User: The target is a PilZ domain-containing protein: MVPMAHGRNVSRVTVTADVILFSILTRESAEGTLVDISRKGVRLTTDQSFRRDQKLALNLTLPWDKPPIDVLLAAVKWARGNQIGVEFIDLEEDNQVLLNTFLQSCGKL

The starting binder is this nanobody: QVQLQESGGGLVQAGGSLRLSCAASGTISSLNIMGWYRQAPGKEREFVATITRSGITNYADSVKGRFTISRDNAKNTVYLQMNSLKPEDTAVYYCAVLDLGALWGGKFYDYWGQGTQVTVSS

Here is the predicted structure of the unmutated complex.
Amino acid sequence: MVPMAHGRNVSRVTVTADVILFSILTRESAEGTLVDISRKGVRLTTDQSFRRDQKLALNLTLPWDKPPIDVLLAAVKWARGNQIGVEFIDLEEDNQVLLNTFLQSCGKL
Amino acid sequence: QVQLQESGGGLVQAGGSLRLSCAASGTISSLNIMGWYRQAPGKEREFVATITRSGITNYADSVKGRFTISRDNAKNTVYLQMNSLKPEDTAVYYCAVLDLGALWGGKFYDYWGQGTQVTVSS
């Protein structure tokens, strides 16, 4: 018997990790905690308020032995309570490779 | 220490063009974002444009289509081409560098130039 449940939405990994956020507009930093991550974006919790379309830089410290992932530009796509969804705009190739490797190690890529 | 030197400001008639330059000197990580901000008399400093080291740009709505930001990574220099200038563009324009490598390392990261005056007459 092959107990195969095939998930259709394999782009996201649930993970708890530290995030540093920097607002391009205000030039202020904030801290957050990752909730999930895909190759295209993150959902995170934070005590700071953000608006849709606000531009950020991100630093993601994933729970492994490799360097943090740097995102040079990202945009807030939605905000609900203390959570925001953020989409990557400028994720350079070497950081995308690191992220893909992390996702693959979790069986999601 | 990072020092920023702006140039290219001046007086121009409405509809005209100016090109601003800003060279960064000193020790800055290659992981940085360069940009322009401006402050008109009696107003708060406002965002104009930024450019990542990859060349990805972000513009304020008020300048989109008229201003173009660019950079030369080898010279650590950022440029702002300003076309179709309007009297409401009159401001001191500040070059700014965000050193993300320094920021992530808990170091001082937020560098500003002294500003260059742009005056657009009607």

All structures and outcomes here are computed, not measured by experiment.

Binder T50 rests against target I24, and binder D110 forms a salt bridge with target R27. Is T50D+D110P beneficial, detrimental or neutral?

Model: Strongly detrimental, by prediction. No reliable pose emerges. A charge beside a hydrophobic residue or a proline constraining CDR3 could each be responsible.

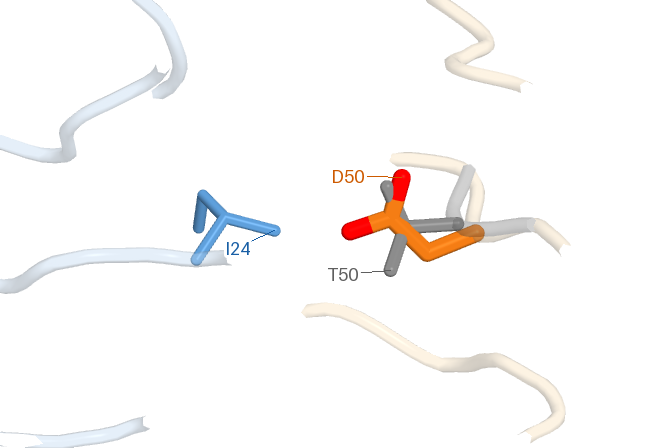
T50D overlaid on the earlier pose near target I24, with the old side chain gray, the new one orange and the target blue. Dashes in these pictures mark polar contacts in a single prediction; some don't hold up in repeat predictions, and the text doesn't count them.

User: How would D110Y alone, replacing that partner of target R27, change the interaction?

Model: It would weaken predicted binding greatly. Y110 lies against R27 without a salt bridge, the pose shifts, and binder Y37 and V97 lose their hydrogen bonds to R27. The ring is probably too bulky here.

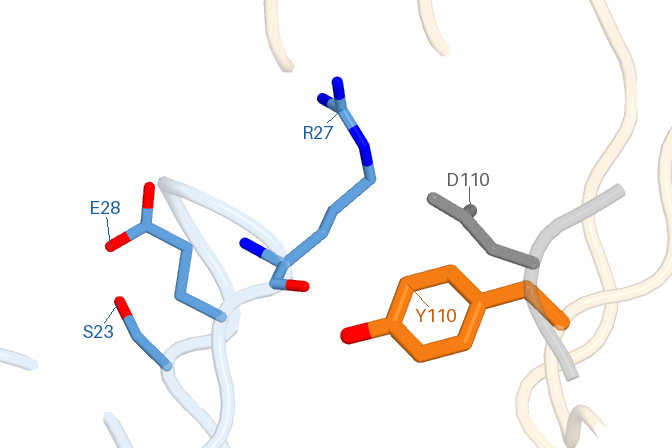
D110Y beside target S23, R27 and E28.

User: Binder S54 hydrogen-bonds to target D90 and E92, while I56 touches target D90 and L100 target A57. With S54A+I56S+L100R, do we lose affinity?

Model: Yes, predicted affinity falls sharply. The mutant cannot be placed with confidence, so the cause is unclear. Lost packing at 56 and a long, charged side chain at 100 are both candidates.

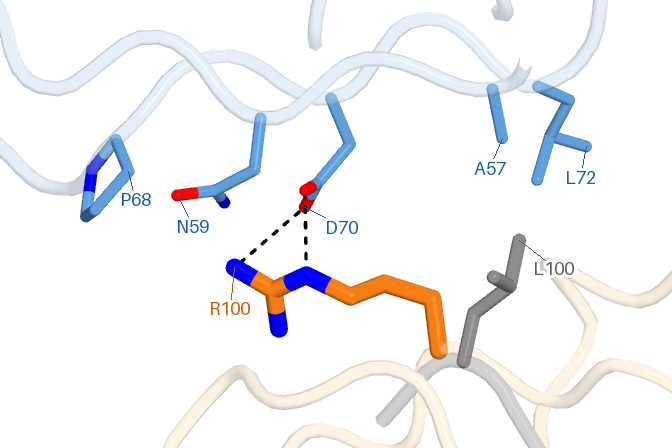
L100R near target A57, N59, D70 and L72.

User: Binder T52 contacts target L72 and hydrogen-bonds to target D90, which binder I56 also touches. What is the net effect of T52I+I56P?

Model: A large net loss in predicted binding, with no dependable pose. Isoleucine lacks the hydrogen-bonding hydroxyl, and proline may distort CDR2, but their effects cannot be separated.

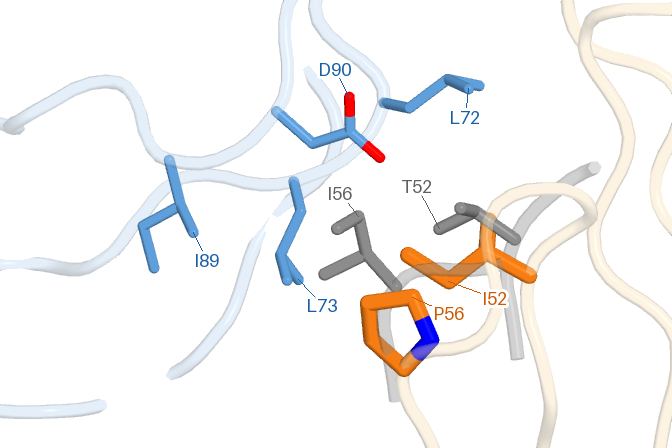
T52I+I56P near target L72, L73, I89 and D90.

User: T52K+Y109F+Y111I replaces that same threonine, plus Y109, which leans on target F22, and Y111, which grazes target R27. A help, a hindrance or neither?

Model: A severe hindrance to modelled binding. Again no trustworthy pose results. Lysine may be too long for the threonine's place, though either tyrosine mutation could contribute.

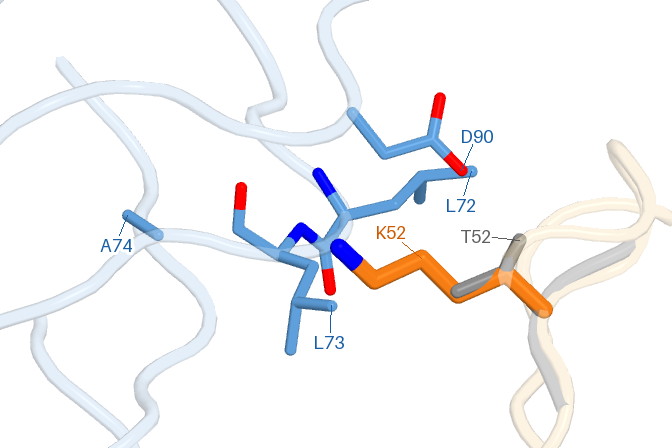
T52K overlaid on the earlier pose near target L72, L73 and D90.

User: Binder I33 only brushes target I24 and L72, and binder L103 sits against target F22. Is I33V+L103V an upgrade over the incumbent, still the starting design?

Model: Yes, a predicted upgrade, and it becomes the incumbent. In a shifted pose, V33 meets target L72 and V103 target I20. Binder L100, K107 and F108 gain contacts with target D70, S29 and I20, respectively, though L100 leaves target A57. The smaller side chains may together let the loops settle better.

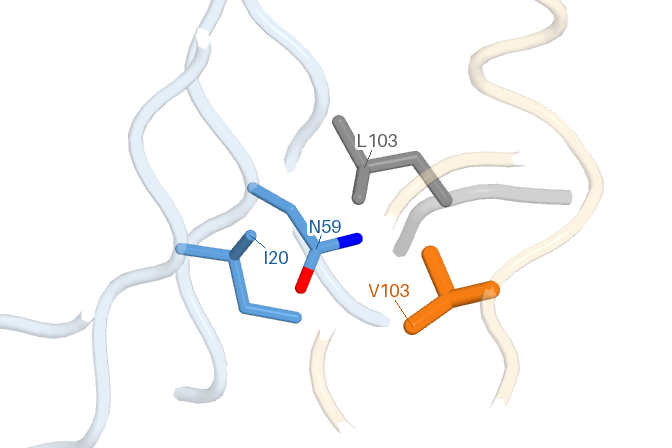
L103V near target I20 and N59, with the old binder overlaid on the new pose.

User: Binder I56 rests on target D90. Which label fits I56E: beneficial, detrimental or neutral?

Model: Detrimental, in the prediction. E56 reaches target L73, I89 and D90, but the pose moves and binder V33, F47 and L100 each lose a contact. A carboxylate probably sits poorly beside acidic D90.

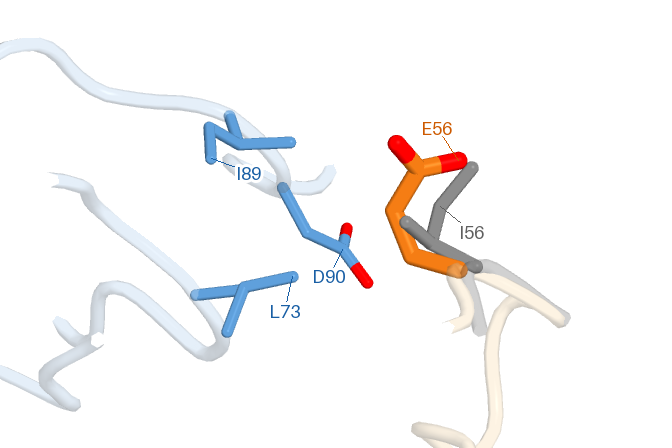
I56E beside target L73, I89 and D90.

User: Binder A96 scarcely reaches target R27. How would A96E change the interaction?

Model: Predicted binding hardly changes, so the incumbent stays. E96 forms a salt bridge with R27, but the pose shifts and binder Y37 loses its packing on R27 and its hydrogen bond to the target I24 backbone. Gains and losses seem to cancel.

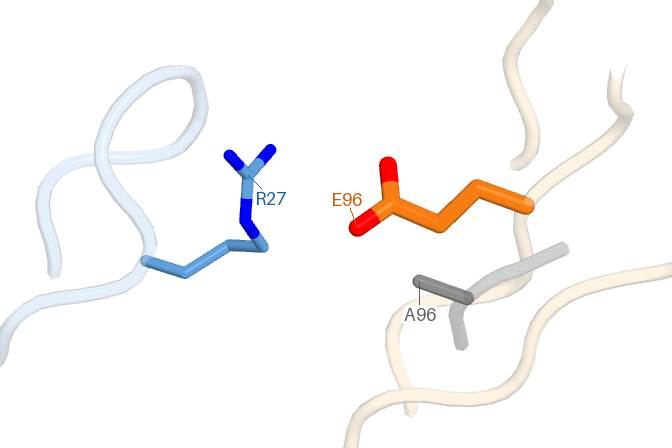
A96E beside target R27.

User: Binder R53 pairs with target E92, binder L98 and D110 touch target F22, and D110 pairs with target R27. Does R53S+L98W+D110L cost affinity?

Model: Yes, computed affinity drops steeply. W98 contacts target F22 and I24, but S53 and L110 make only glancing contact, and binder Y37 loses its hydrogen bond to R27. Extra bulk at 98 and 110 may disturb this patch, although no mutation is isolated.

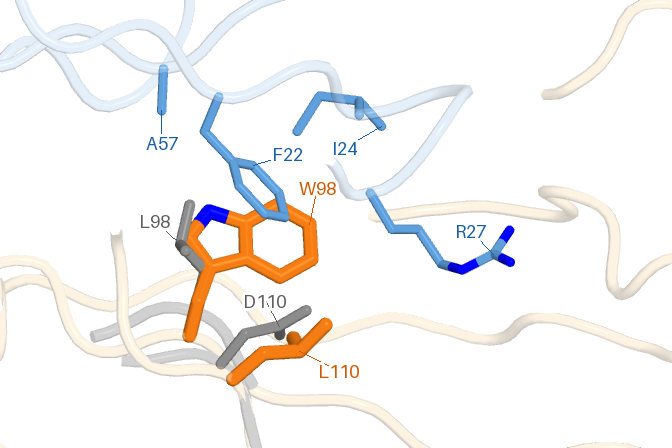
L98W+D110L near target F22, I24, R27 and A57.

User: Binder N58 lightly touches target I24 and K55. What is the net effect of N58D?

Model: A net loss in predicted binding. D58 gains a salt bridge with K55, but the binder repositions, losing packing by V33, Y37 and F47 on target L72, R27 and I24, respectively. The new charge pair apparently does not repay that cost.

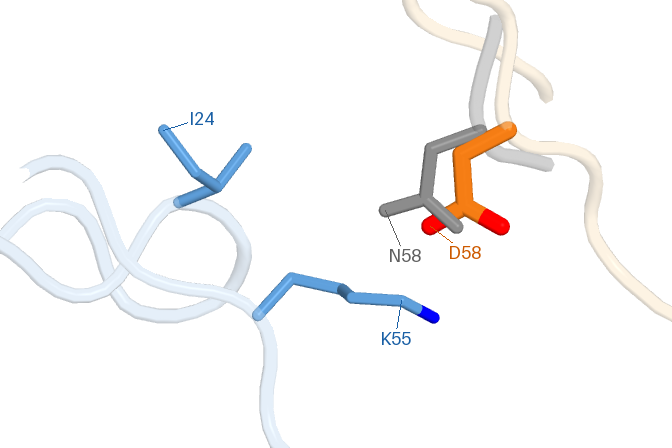
N58D beside target I24 and K55.

User: Binder T50 contacts target I24, T52 contacts target L72 and D90, and K107 contacts target S29. What is your verdict on T50A+T52S+K107L?

Model: A major hindrance, as modelled. S52 keeps the hydrogen bond to D90 but loses its packing, A50 hardly reaches I24, and L107 finds no stable contact. The threonines may supply useful shape, though the mutation at 107 could matter too.

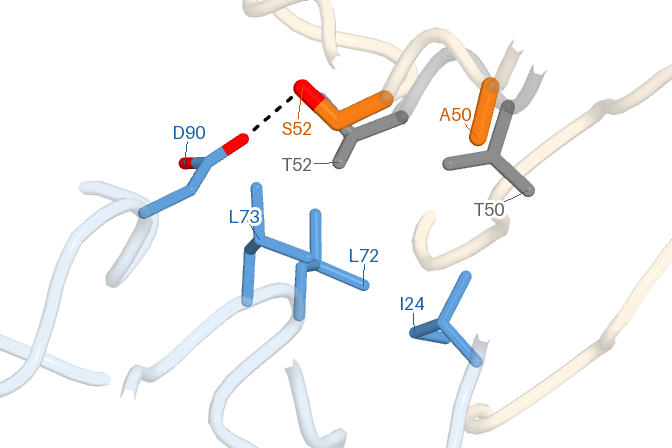
T50A+T52S near target I24, L72, L73 and D90.

User: Binder S54 hydrogen-bonds to target D90, I56 leans on that same residue, and L100 lies against target D70 and L72. Is S54G+I56V+L100V an upgrade?

Model: Yes, it is predicted to bind better and becomes the incumbent. G54 gives up the hydrogen bond, while both valines keep their predecessors' contacts. Binder V103 gains target N59, and binder F108 gains a backbone hydrogen bond to target S29. Trimming may allow a closer fit, but the credit belongs to the combination.

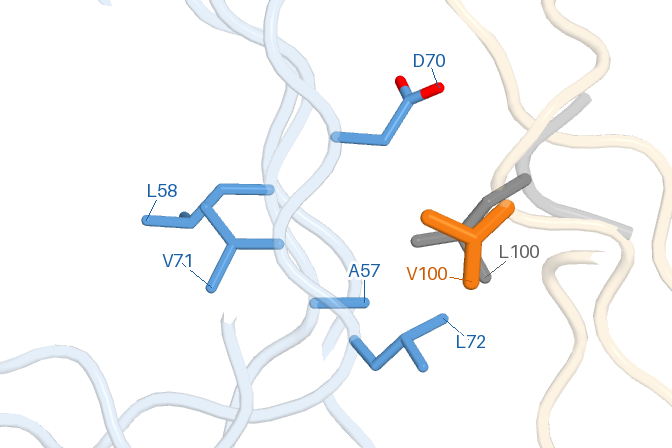
L100V near target A57, D70 and L72.

User: Binder L98 sits against target F22. Is L98V beneficial, detrimental or neutral?

Model: Neutral by prediction, and it is not carried forward. V98 still touches F22, suggesting that a smaller aliphatic side chain suffices.

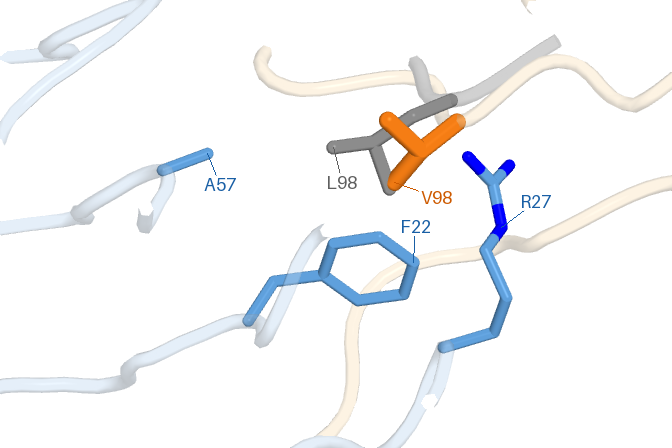
L98V near target F22, R27 and A57.

User: Binder D110 touches target F22 and pairs with target R27. How would D110E change the interaction?

Model: It would weaken modelled binding substantially. E110 keeps both the F22 contact and the salt bridge, while binder F108 loses its backbone hydrogen bond to target S29. The contacts hardly explain so large a drop, but the extra length may strain the fit.

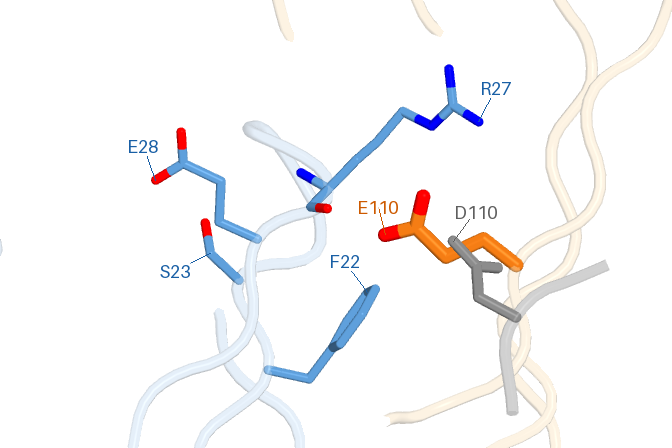
D110E near target F22, S23, R27 and E28.

User: Binder L98 touches target F22, while F108 spans target I20, F22, L58 and N59 and has that backbone bond to S29. Do we lose affinity with L98M+F108S?

Model: Yes, expected affinity falls a long way. M98 contacts target F22 and R27, but S108 has no lasting contact, and binder V103 and K107 lose packing too. Removing the aromatic ring is a plausible cause, though L98M is not tested separately.

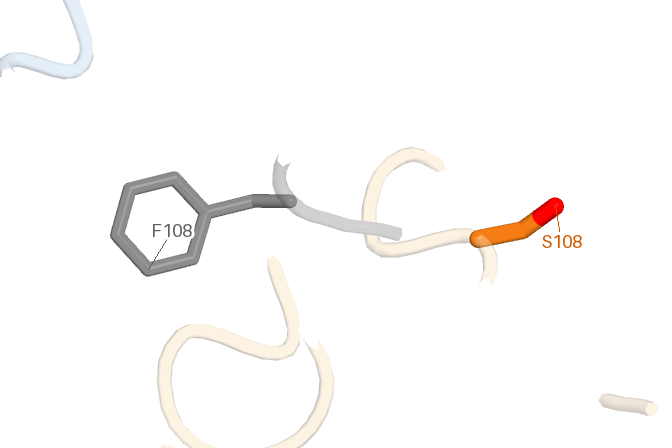
F108S with the old binder overlaid on the new pose and no target residue near enough to draw.

User: Binder R53 forms a salt bridge with target E92. What is the net effect of R53S alone?

Model: A net gain in predicted binding, making this mutant the incumbent. S53 merely grazes target L72, but binder L31 now reaches E92 and binder F108 adds target A57. Removing the long arginine may permit packing worth more than its salt bridge. This also suggests that R53S+L98W+D110L suffers from its other mutations.

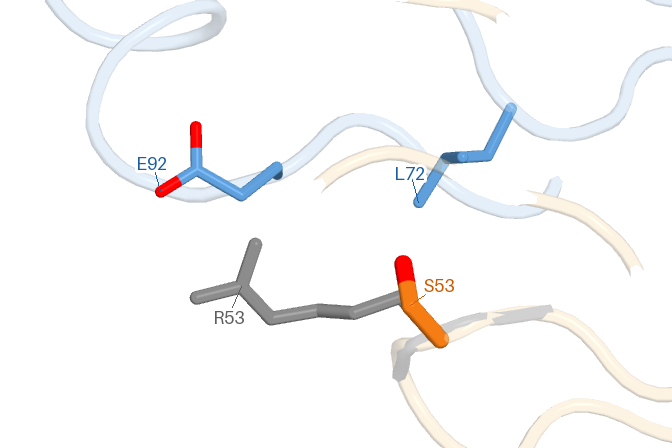
R53S near target L72 and E92.

User: Binder D110 still contacts target F22 and pairs with target R27. Is D110G a help, a hindrance or neither?

Model: Neither, really, by prediction, so D110 stays. G110 hardly touches R27, but binder A96 packs against that arginine and binder V97 makes a backbone hydrogen bond to it. These neighbors may compensate. Since tyrosine and glutamate fare badly, size appears to matter more here than charge.

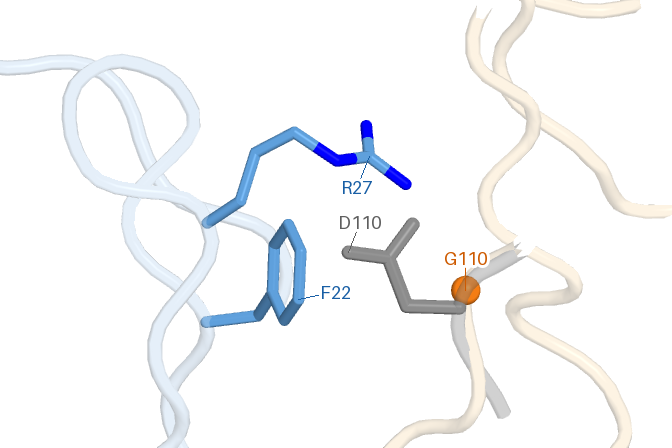
D110G near target F22 and R27.

User: Which design is best overall?

Model: The incumbent carrying I33V+R53S+S54G+I56V+L100V+L103V has a confidently modelled interface and is predicted to bind far better than the start. Its sequence is: QVQLQESGGGLVQAGGSLRLSCAASGTISSLNVMGWYRQAPGKEREFVATITSGGVTNYADSVKGRFTISRDNAKNTVYLQMNSLKPEDTAVYYCAVLDVGAVWGGKFYDYWGQGTQVTVSS

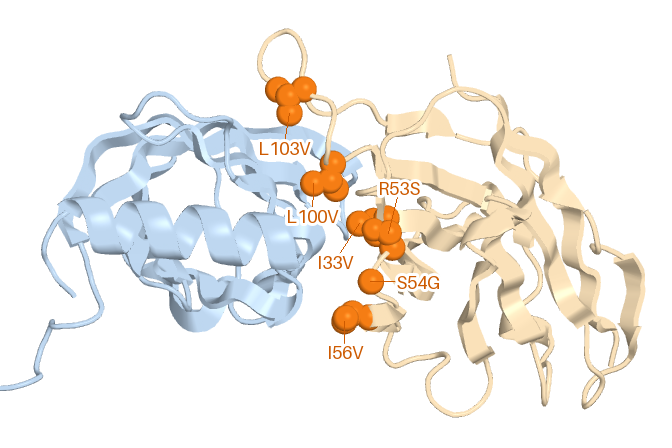
The final complex, with the target pale blue, the binder pale orange and side chains that differ from the start as orange spheres.

User: What does this target want from a binder?

Model: The predictions favor close packing by mostly compact side chains, plus an aromatic ring at binder 108 covering target I20, F22, A57, L58 and N59. Leucine or valine at 98 serves target F22. Valines at 33, 56, 100 and 103 and glycine at 54 are favored in combinations, and serine at 53 on its own.

The best design keeps binder T50 against target I24, and T52 both packing near target L72 and hydrogen-bonding to target D90. Every mutant replacing them fares badly, though always with other mutations present. Binder Y37, F47 and W112 also engage target I24 or R27, but are never varied. Position 110 favors something small, either aspartate or glycine.

The predictions argue against larger side chains at 110, against acidic residues at 56 and 58, and against adding salt bridges at the expense of existing packing.